The target was a Halobacterial output domain-containing protein from Archaea.

Target sequence: MTEQEGRFLVTHADAESAVLKDVDRGQVHTLAENPGVEEQEVIEGTVAPEPPMEVQYRLVDFESRCRLSVEHSAEPPTKQERDIAAEQPEGELTTRERAGTGELHVLTVPDAETEAAVEDVLDDEGTLARAARLGVNRVEIRSDDGVVSVRYLP

Starting minibinder sequence: MVEEIVQFLLDSGVDLEEIVKEYSKEELRALYLSFKEKYERGEFSYAQIIFYFEYSKVLEKVLS

The two are predicted to dock like this:
């Protein structure tokens, strides 16, 4: 195996090792040593198999490195987001593109399940992976009365 | 086999446009039907519902 360029989410890091997930291909790379990366960072760079067994990897180089944030905001969904949610059945999702970078996801749920839906999104590794693929640094979740807005923001 | 792939895709959060290249159209349709069944039975978390709708959009593009 040769060097592989990609976008990697750091899913685990301690003093001895790190685990990088290629967010486009899904491949997991366990690093032989931690070169100083931290959990929830996104690395755009290159990995290579580590001799002699080539079952572990090393981070050869990187072009960028950033830490992602995901948080539940105290601000309510916008009027646009509430209007979107009102026009779709419970359990359905609408996606909107943002000008430039990022996305908006609006999920409609039963009012009583609003907080559970927010927690499901906060706990989901897929949320972080999607942010990494979009090239954004921040995920803001807004919610109110059956509306859950997941905002992928630079 | 199909159930394992479904669970892998739901858990991993991979780029769907890349991963669909590894499967035939028949396999992609079978995966979609499995996802749809789980969605209709209420078996998904809300994060998984988001994934399901994203996969449906990719599938419409690939199969059209």
């Amino acid at each position: 195996m040769t060097e592989q360029e990609g976008r990697f989410l750091v899913t685990h890091a301690d003093a001895e090792s790190a685990v990088l997930k290629d967010v486009d291909r899904g491949q997991v790379h366990t690093l032989a040593e931690n070169p100083g990366v931290e959990e929830q960072e996104v690395i755009e760079g290159t990995v290579a198999p580590e001799p002699p067994m080539e079952v572990q990897y090393r981070l050869v180089d990187f072009e960028s490195r950033c830490r992602l944030s995901v948080e539940h905001s105290a601000e309510p969904p916008t009027k646009q987001e509430r209007d979107i949610a009102a026009e779709q059945p419970e359990g359905e999702l609408t996606t909107r593109e943002r000008a430039g970078t990022g996305e908006l996801h609006v999920l409609t749920v039963p009012d009583a399940e609003t907080e559970a839906a927010v927690e499901d999104v906060l706990d989901d590794e897929g949320t972080l992976a999607r942010a990494a693929r979009l090239g954004v640094n921040r995920v803001e979740i807004r919610s109110d009365d059956g509306v859950v807005s997941v905002r992928y923001l630079p | 086999m199909v159930e394992e792939i479904v669970q892998f895709l739901l858990d991993s959060g991979v780029d769907l446009e890349e991963i669909v290249k590894e499967y035939s159209k028949e396999e992609l349709r079978a995966l979609y039907l499995s996802f749809k069944e789980k969605y209709e039975r209420g078996e998904f978390s809300y994060a998984q519902i988001i994934f399901y709708f994203e996969y449906s959009k990719v599938l419409e593009k690939v199969l059209s």

All structures and changes in binding described here were predicted by computation, and none was measured.

## Mutant 1: Ala47Gly

The calculation favored Ala47Gly, in the binder's fourth helix, over the starting design. Alanine had rested against target Asp120 and Asp124, whereas glycine only grazed these residues and Val121. Less contact does not by itself explain an improvement, but removing the methyl group may have let the helix sit more comfortably beside the two carboxylates. This mutant became the parent, the design on which further replacements were made.

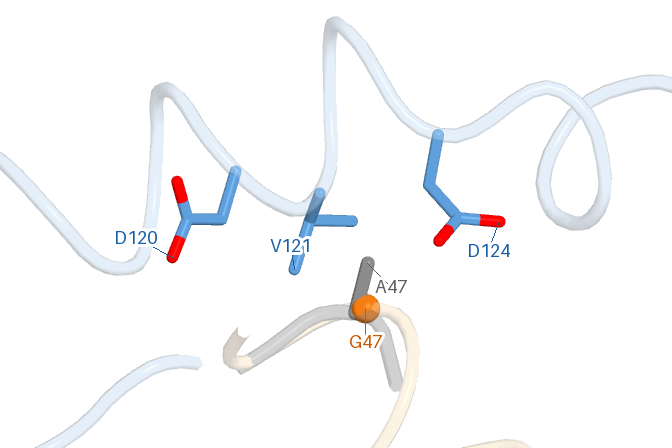
Ala47Gly beside target Asp120, Val121 and Asp124, with the old side chain in gray, the new residue in orange and the target's residues in blue. Only one of the repeated predictions is pictured each time, with dashes for its possible hydrogen bonds; the text counts only contacts that most of the models share.

## Mutant 2: Val14Ile

Val14Ile, in the loop after the binder's first helix, was disfavored. The parent's valine lay against target Arg25 and Gly26, but with isoleucine the binder could not be placed reliably on the target. Both side chains are branched and hydrophobic, so the result suggested that even an extra methylene group was hard to accommodate here. Valine was kept.

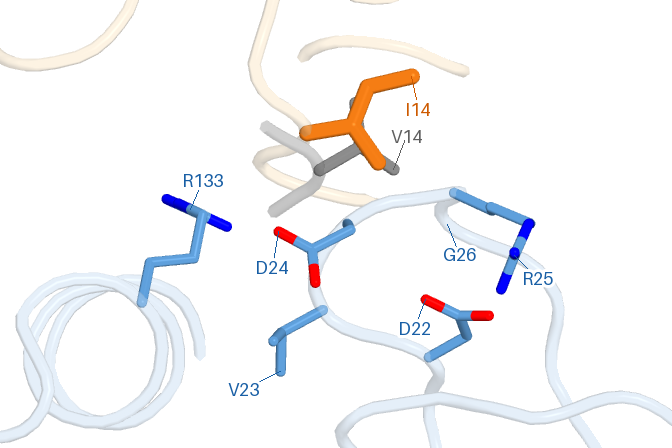
Val14Ile with target residues Asp22 to Gly26 and Arg133.

## Mutant 3: Phe53His

The calculation was essentially indifferent to Phe53His, in the fourth helix. Like phenylalanine, histidine leaned on target Glu92 and Leu93, and its polar ring added a hydrogen bond to the backbone of target Gly91. Binder Tyr39, however, lost its packing against that same glycine. The gain and the loss may have offset each other, and the parent stayed as it was.

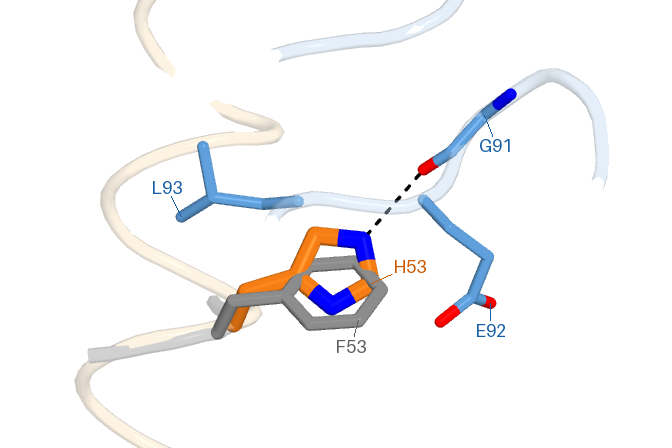
Phe53His with target Gly91, Glu92 and Leu93.

## Mutant 4: Ser34Thr

Ser34Thr, in the third helix, was neither favored nor disfavored. Neither residue made a lasting contact with the target, so the added methyl group presumably had nothing at the interface to help or hinder. The replacement was not carried forward.

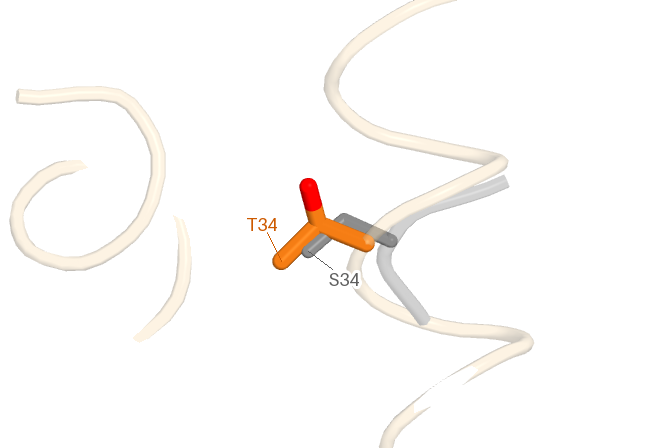
Ser34Thr, with no target residue near enough to be drawn.

## Mutant 5: Glu54Asp

Glu54Asp, in the fourth helix, was strongly disfavored. Glutamate had lain against target Arg130 and formed a salt bridge with it, despite the nearby negative charge of target Glu103. The aspartate mutant yielded no dependable model of the complex. Aspartate has the same charge but is a methylene group shorter, which suggested that the carboxylate needed glutamate's reach to pair well with the arginine. The parent retained Glu54.

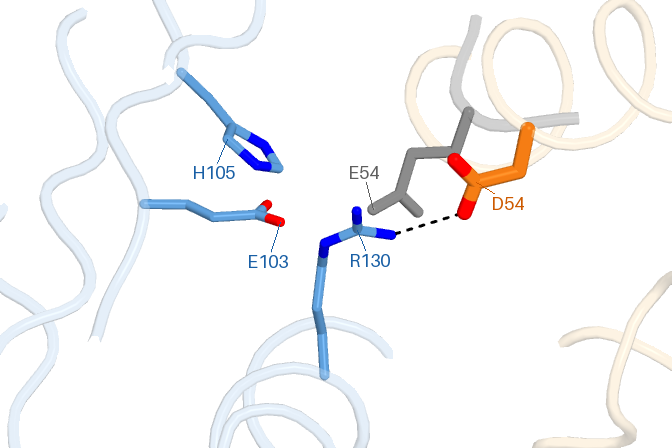
Glu54Asp with target Glu103, His105 and Arg130.

## Mutant 6: Gly13Glu

The calculation strongly disfavored Gly13Glu, in the loop following the first helix. The glycine backbone had been hydrogen-bonded to target Arg133, and with glutamate the binder's position became uncertain. Glycine can adopt backbone angles that are costly for other residues, and it fits where a side chain would not. Either property may have mattered, as may the added negative charge. The mutant was set aside.

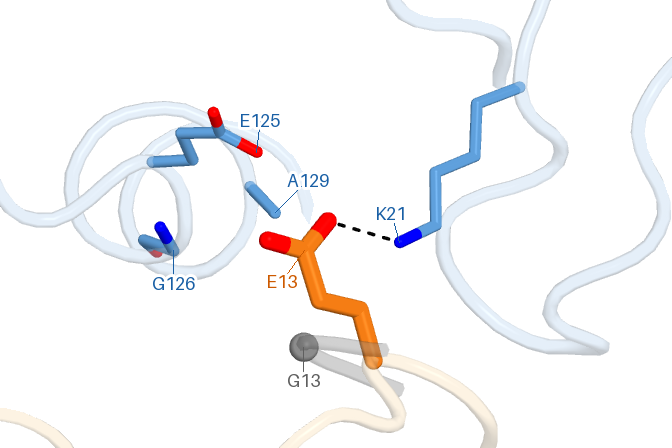
Gly13Glu with target Lys21, Glu125, Gly126 and Ala129.

## Mutant 7: Ile49Arg

Ile49Arg, in the fourth helix, was disfavored. Isoleucine had only brushed target Gly91 and Leu107, while arginine packed against both and hydrogen-bonded to the Gly91 backbone. The binder also shifted, bringing its Tyr46 against target Val121 and Val150 and its Ile50 against target Arg130. Meanwhile binder Asp15 lost its packing against target Asp24 and Arg133, although it also escaped the like charge of Asp24. The disturbance at this loop may have cost more than the helix gained. Isoleucine stayed in the parent.

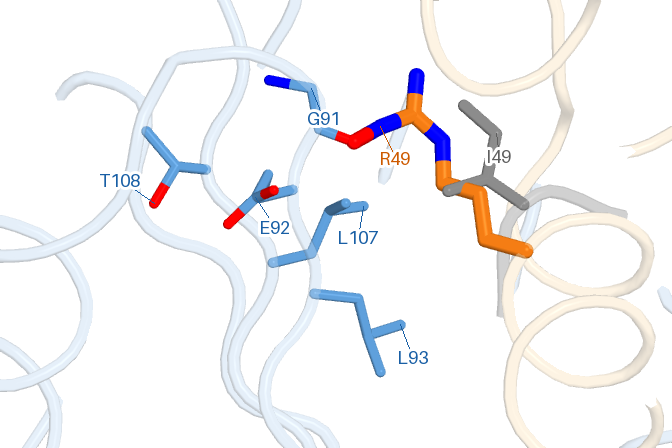
Ile49Arg with target Gly91, Glu92, Leu93, Leu107 and Thr108.

## Mutant 8: Ser45Thr

Ser45Thr, in the loop leading into the fourth helix, was favored by the calculation. Threonine sat against target Asp120 as serine had, and the differences lay elsewhere: the backbone of binder Asp11 gained a hydrogen bond to target Lys21, while binder Tyr39 lost its packing against target Gly91. The local contacts offered no explanation, though a branched side chain that keeps the hydroxyl group may have steadied the loop. The mutant, carrying Gly47 and Thr45, became the parent.

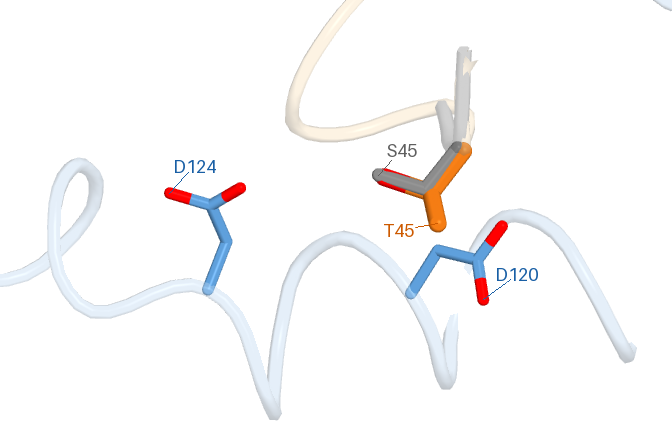
Ser45Thr with target Asp120 and Asp124.

## Mutant 9: Ser12Gln

The calculation disfavored Ser12Gln, at the end of the first helix. Both residues made a hydrogen bond from their backbone to target Lys21, so the contacts did not account for the difference. The longer, more flexible glutamine found no additional partner on the target, and serine was retained.

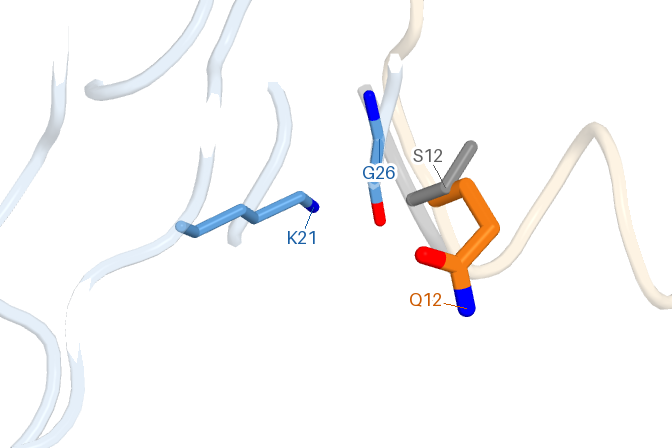
Ser12Gln with target Lys21 and Gly26.

## Mutant 10: Glu54Leu

Glu54Leu was heavily disfavored relative to the parent. Leucine suits a helix and offers a nonpolar surface, but it cannot reproduce glutamate's salt bridge to target Arg130, and no trustworthy arrangement of the complex emerged. Any relief from the repulsion with target Glu103 was apparently worth much less than the lost ion pair. The parent was unchanged.

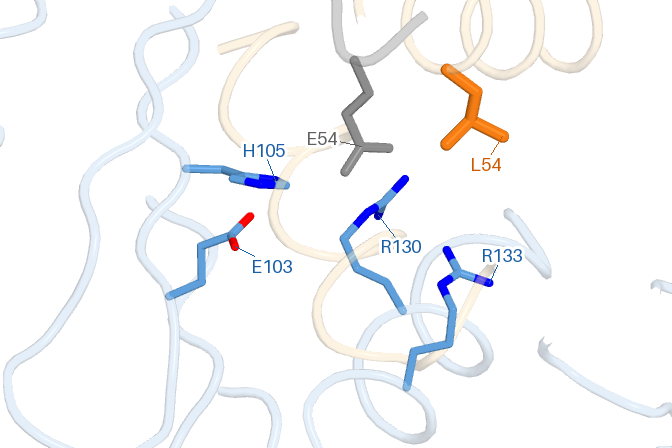
Glu54Leu laid onto the parent's pose, with target Glu103, His105, Arg130 and Arg133.

## Mutant 11: Val14Tyr

Val14Tyr was disfavored by the calculation. Tyrosine preserved valine's contacts with target Arg25 and Gly26. Elsewhere, binder Tyr39 regained its packing against target Gly91, but the backbone of binder Asp11 lost its hydrogen bond to target Lys21. Together with the isoleucine result, this suggested that side chains larger than valine disturbed the seating of the loop. The replacement was dropped.

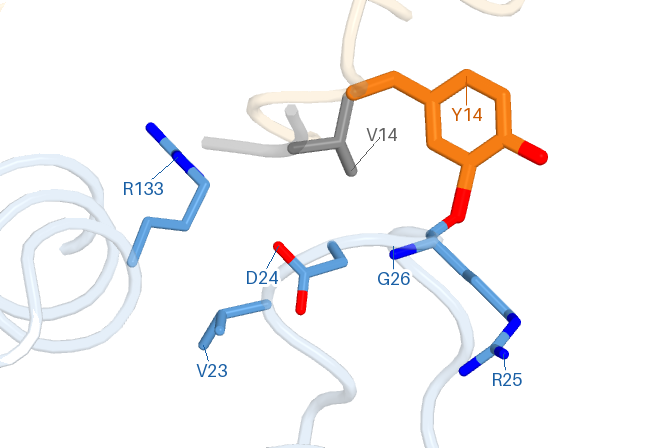
Val14Tyr with target residues Val23 to Gly26 and Arg133.

## Mutant 12: Glu54Arg

The charge reversal Glu54Arg was strongly disfavored. The parent's salt bridge to target Arg130 was no longer possible, and the prediction did not settle on a binding mode. Arginine might in principle have paired with target Glu103, but it would also have faced the positive charge of Arg130. The aspartate, leucine and arginine mutants together implied that this site required both the charge and the length of glutamate, which was kept.

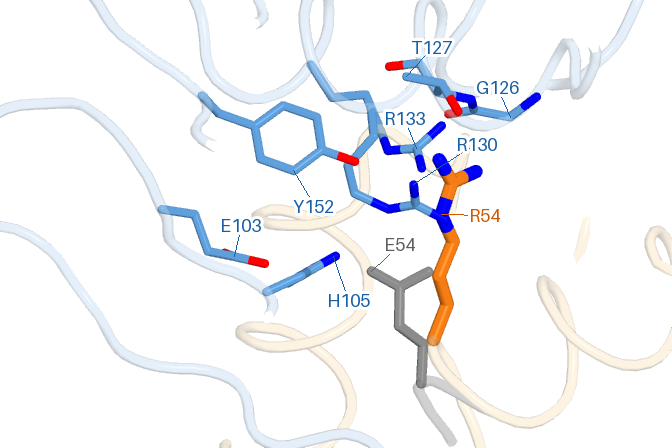
Glu54Arg laid onto the parent's pose, with target residues including Glu103, His105, Arg130, Arg133 and Tyr152.

## Mutant 13: Phe53Ser

The calculation disfavored Phe53Ser by a wide margin. The phenyl ring had covered target Glu92 and Leu93, and with serine the binder had no well-defined placement. Since histidine had been tolerated, polarity alone was unlikely to be the cause. More probably, serine lacked the broad, flat surface that either ring could lay against this target strand. Phenylalanine remained in the parent.

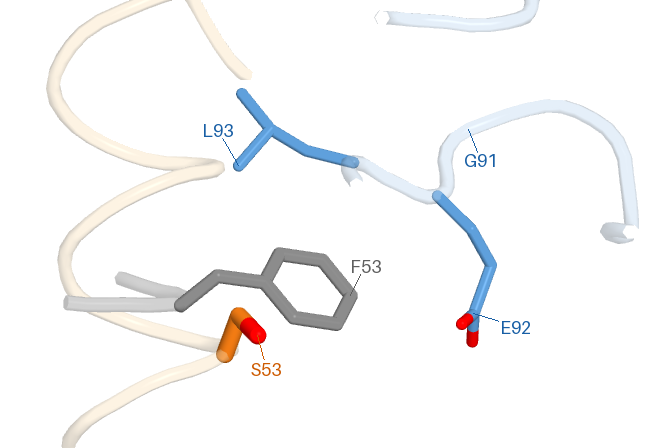
Phe53Ser with target Gly91, Glu92 and Leu93.

## Mutant 14: Tyr46Arg

Tyr46Arg, at the start of the fourth helix, was strongly disfavored. Tyrosine had nestled among target Leu107, Val109, Glu113, Ala117 and Asp120, hydrogen-bonding to Glu113 through its hydroxyl group and to Asp120 through its backbone. The arginine mutant could not be positioned with any certainty. Although the acidic residues might have welcomed a positive charge, the nonpolar part of the site probably suited a rigid aromatic ring much better than a flexible, charged chain. Tyrosine was retained.

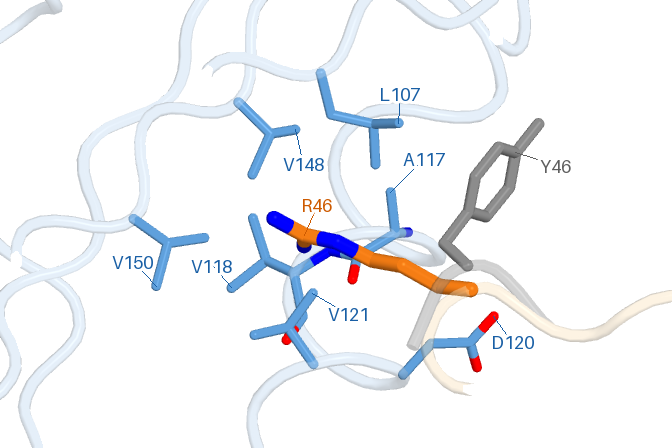
Tyr46Arg laid onto the parent's pose, with target residues including Leu107, Ala117, Asp120, Val121 and Val150.

## Mutant 15: Phe51Thr

The calculation strongly favored Phe51Thr, in the fourth helix. Phenylalanine had made only glancing contact with target Arg130, whereas threonine formed a hydrogen bond to it. In addition, the backbone of binder Gln48 gained a hydrogen bond to target Asp124, and binder Val14 and Tyr39 came to rest against target Asp24 and Gly91, respectively. Exchanging a bulky ring for a small hydroxyl-bearing side chain probably gave the arginine a more suitable partner and let the binder settle more closely. This mutant became the parent.

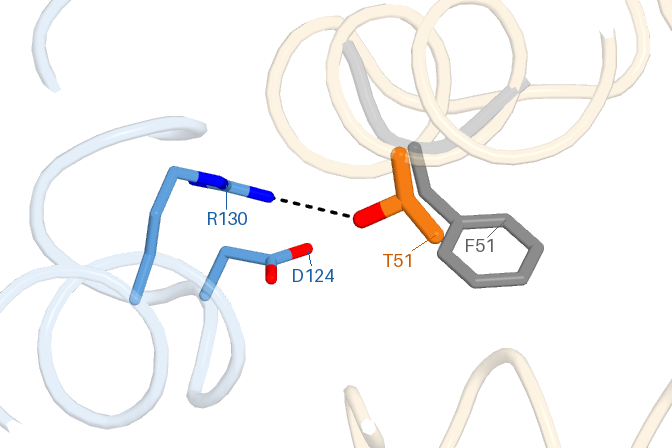
Phe51Thr with target Asp124 and Arg130.

## Mutant 16: Phe53His

Phe53His, now made in a parent carrying Thr45 and Thr51 as well as Gly47, was again about neutral in the calculation. Histidine kept the ring's contacts with target Glu92 and Leu93 and added a hydrogen bond to the backbone of target Gly91. Packing was lost between binder Tyr39 and target Gly91, and between binder Ile50 and target His105. The new bond seemed only to compensate for these losses, and the replacement was not adopted.

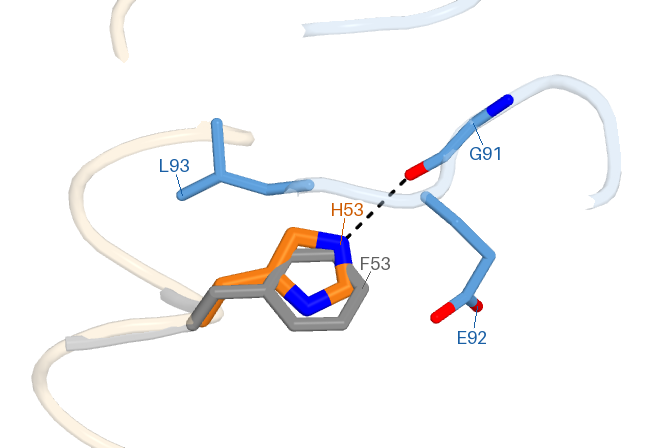
Phe53His beside target Gly91, Glu92 and Leu93.

## The final design and the target's preferences

The best design overall was mutant 15, which combined Ser45Thr, Ala47Gly and Phe51Thr. The calculation strongly favored it over the starting design, and its interface was predicted with confidence.

Final sequence: MVEEIVQFLLDSGVDLEEIVKEYSKEELRALYLSFKEKYERGEFTYGQIITYFEYSKVLEKVLS

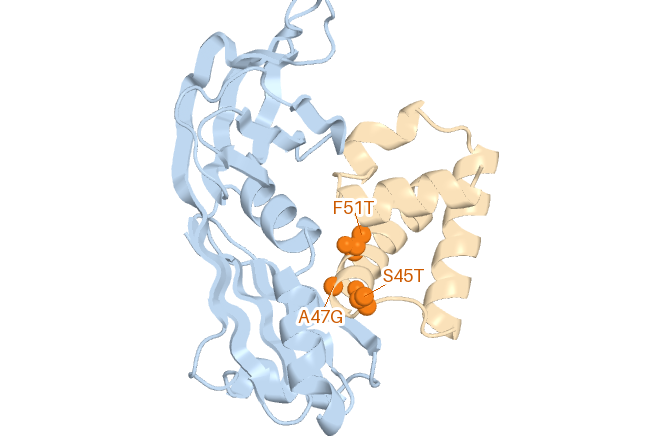
The whole final complex, with the target in pale blue, the binder in pale orange and the side chains that differ from the start as orange spheres.

In the modelled complex, the binder's fourth helix carried much of the interface. The predictions favored tyrosine at binder position 46, where it combined nonpolar packing with a hydrogen bond to target Glu113, and a ring at 53, either phenylalanine or histidine, over target Glu92 and Leu93. Target Arg130 was best served by glutamate at binder position 54 and a small hydrogen-bonding residue, threonine, at 51. Near target Asp120, the preferred binder residues were threonine at 45 and glycine at 47. Binder Ile50, which was never varied, lay against target Leu93, His105 and Val121.

A second patch ran from binder Ser12 to Asp15 and relied largely on backbone hydrogen bonds to target Lys21, Asp24 and Arg133, with binder Glu18 and Ile19 engaging target Arg25 alongside. Here the predictions favored compact residues: serine at 12, glycine at 13 and valine at 14.

The changes to avoid, by the same predictions, were enlarging those compact residues, introducing arginine at binder position 46 or 49, exchanging the ring at 53 for a small polar group, and shortening Glu54 or removing or reversing its charge.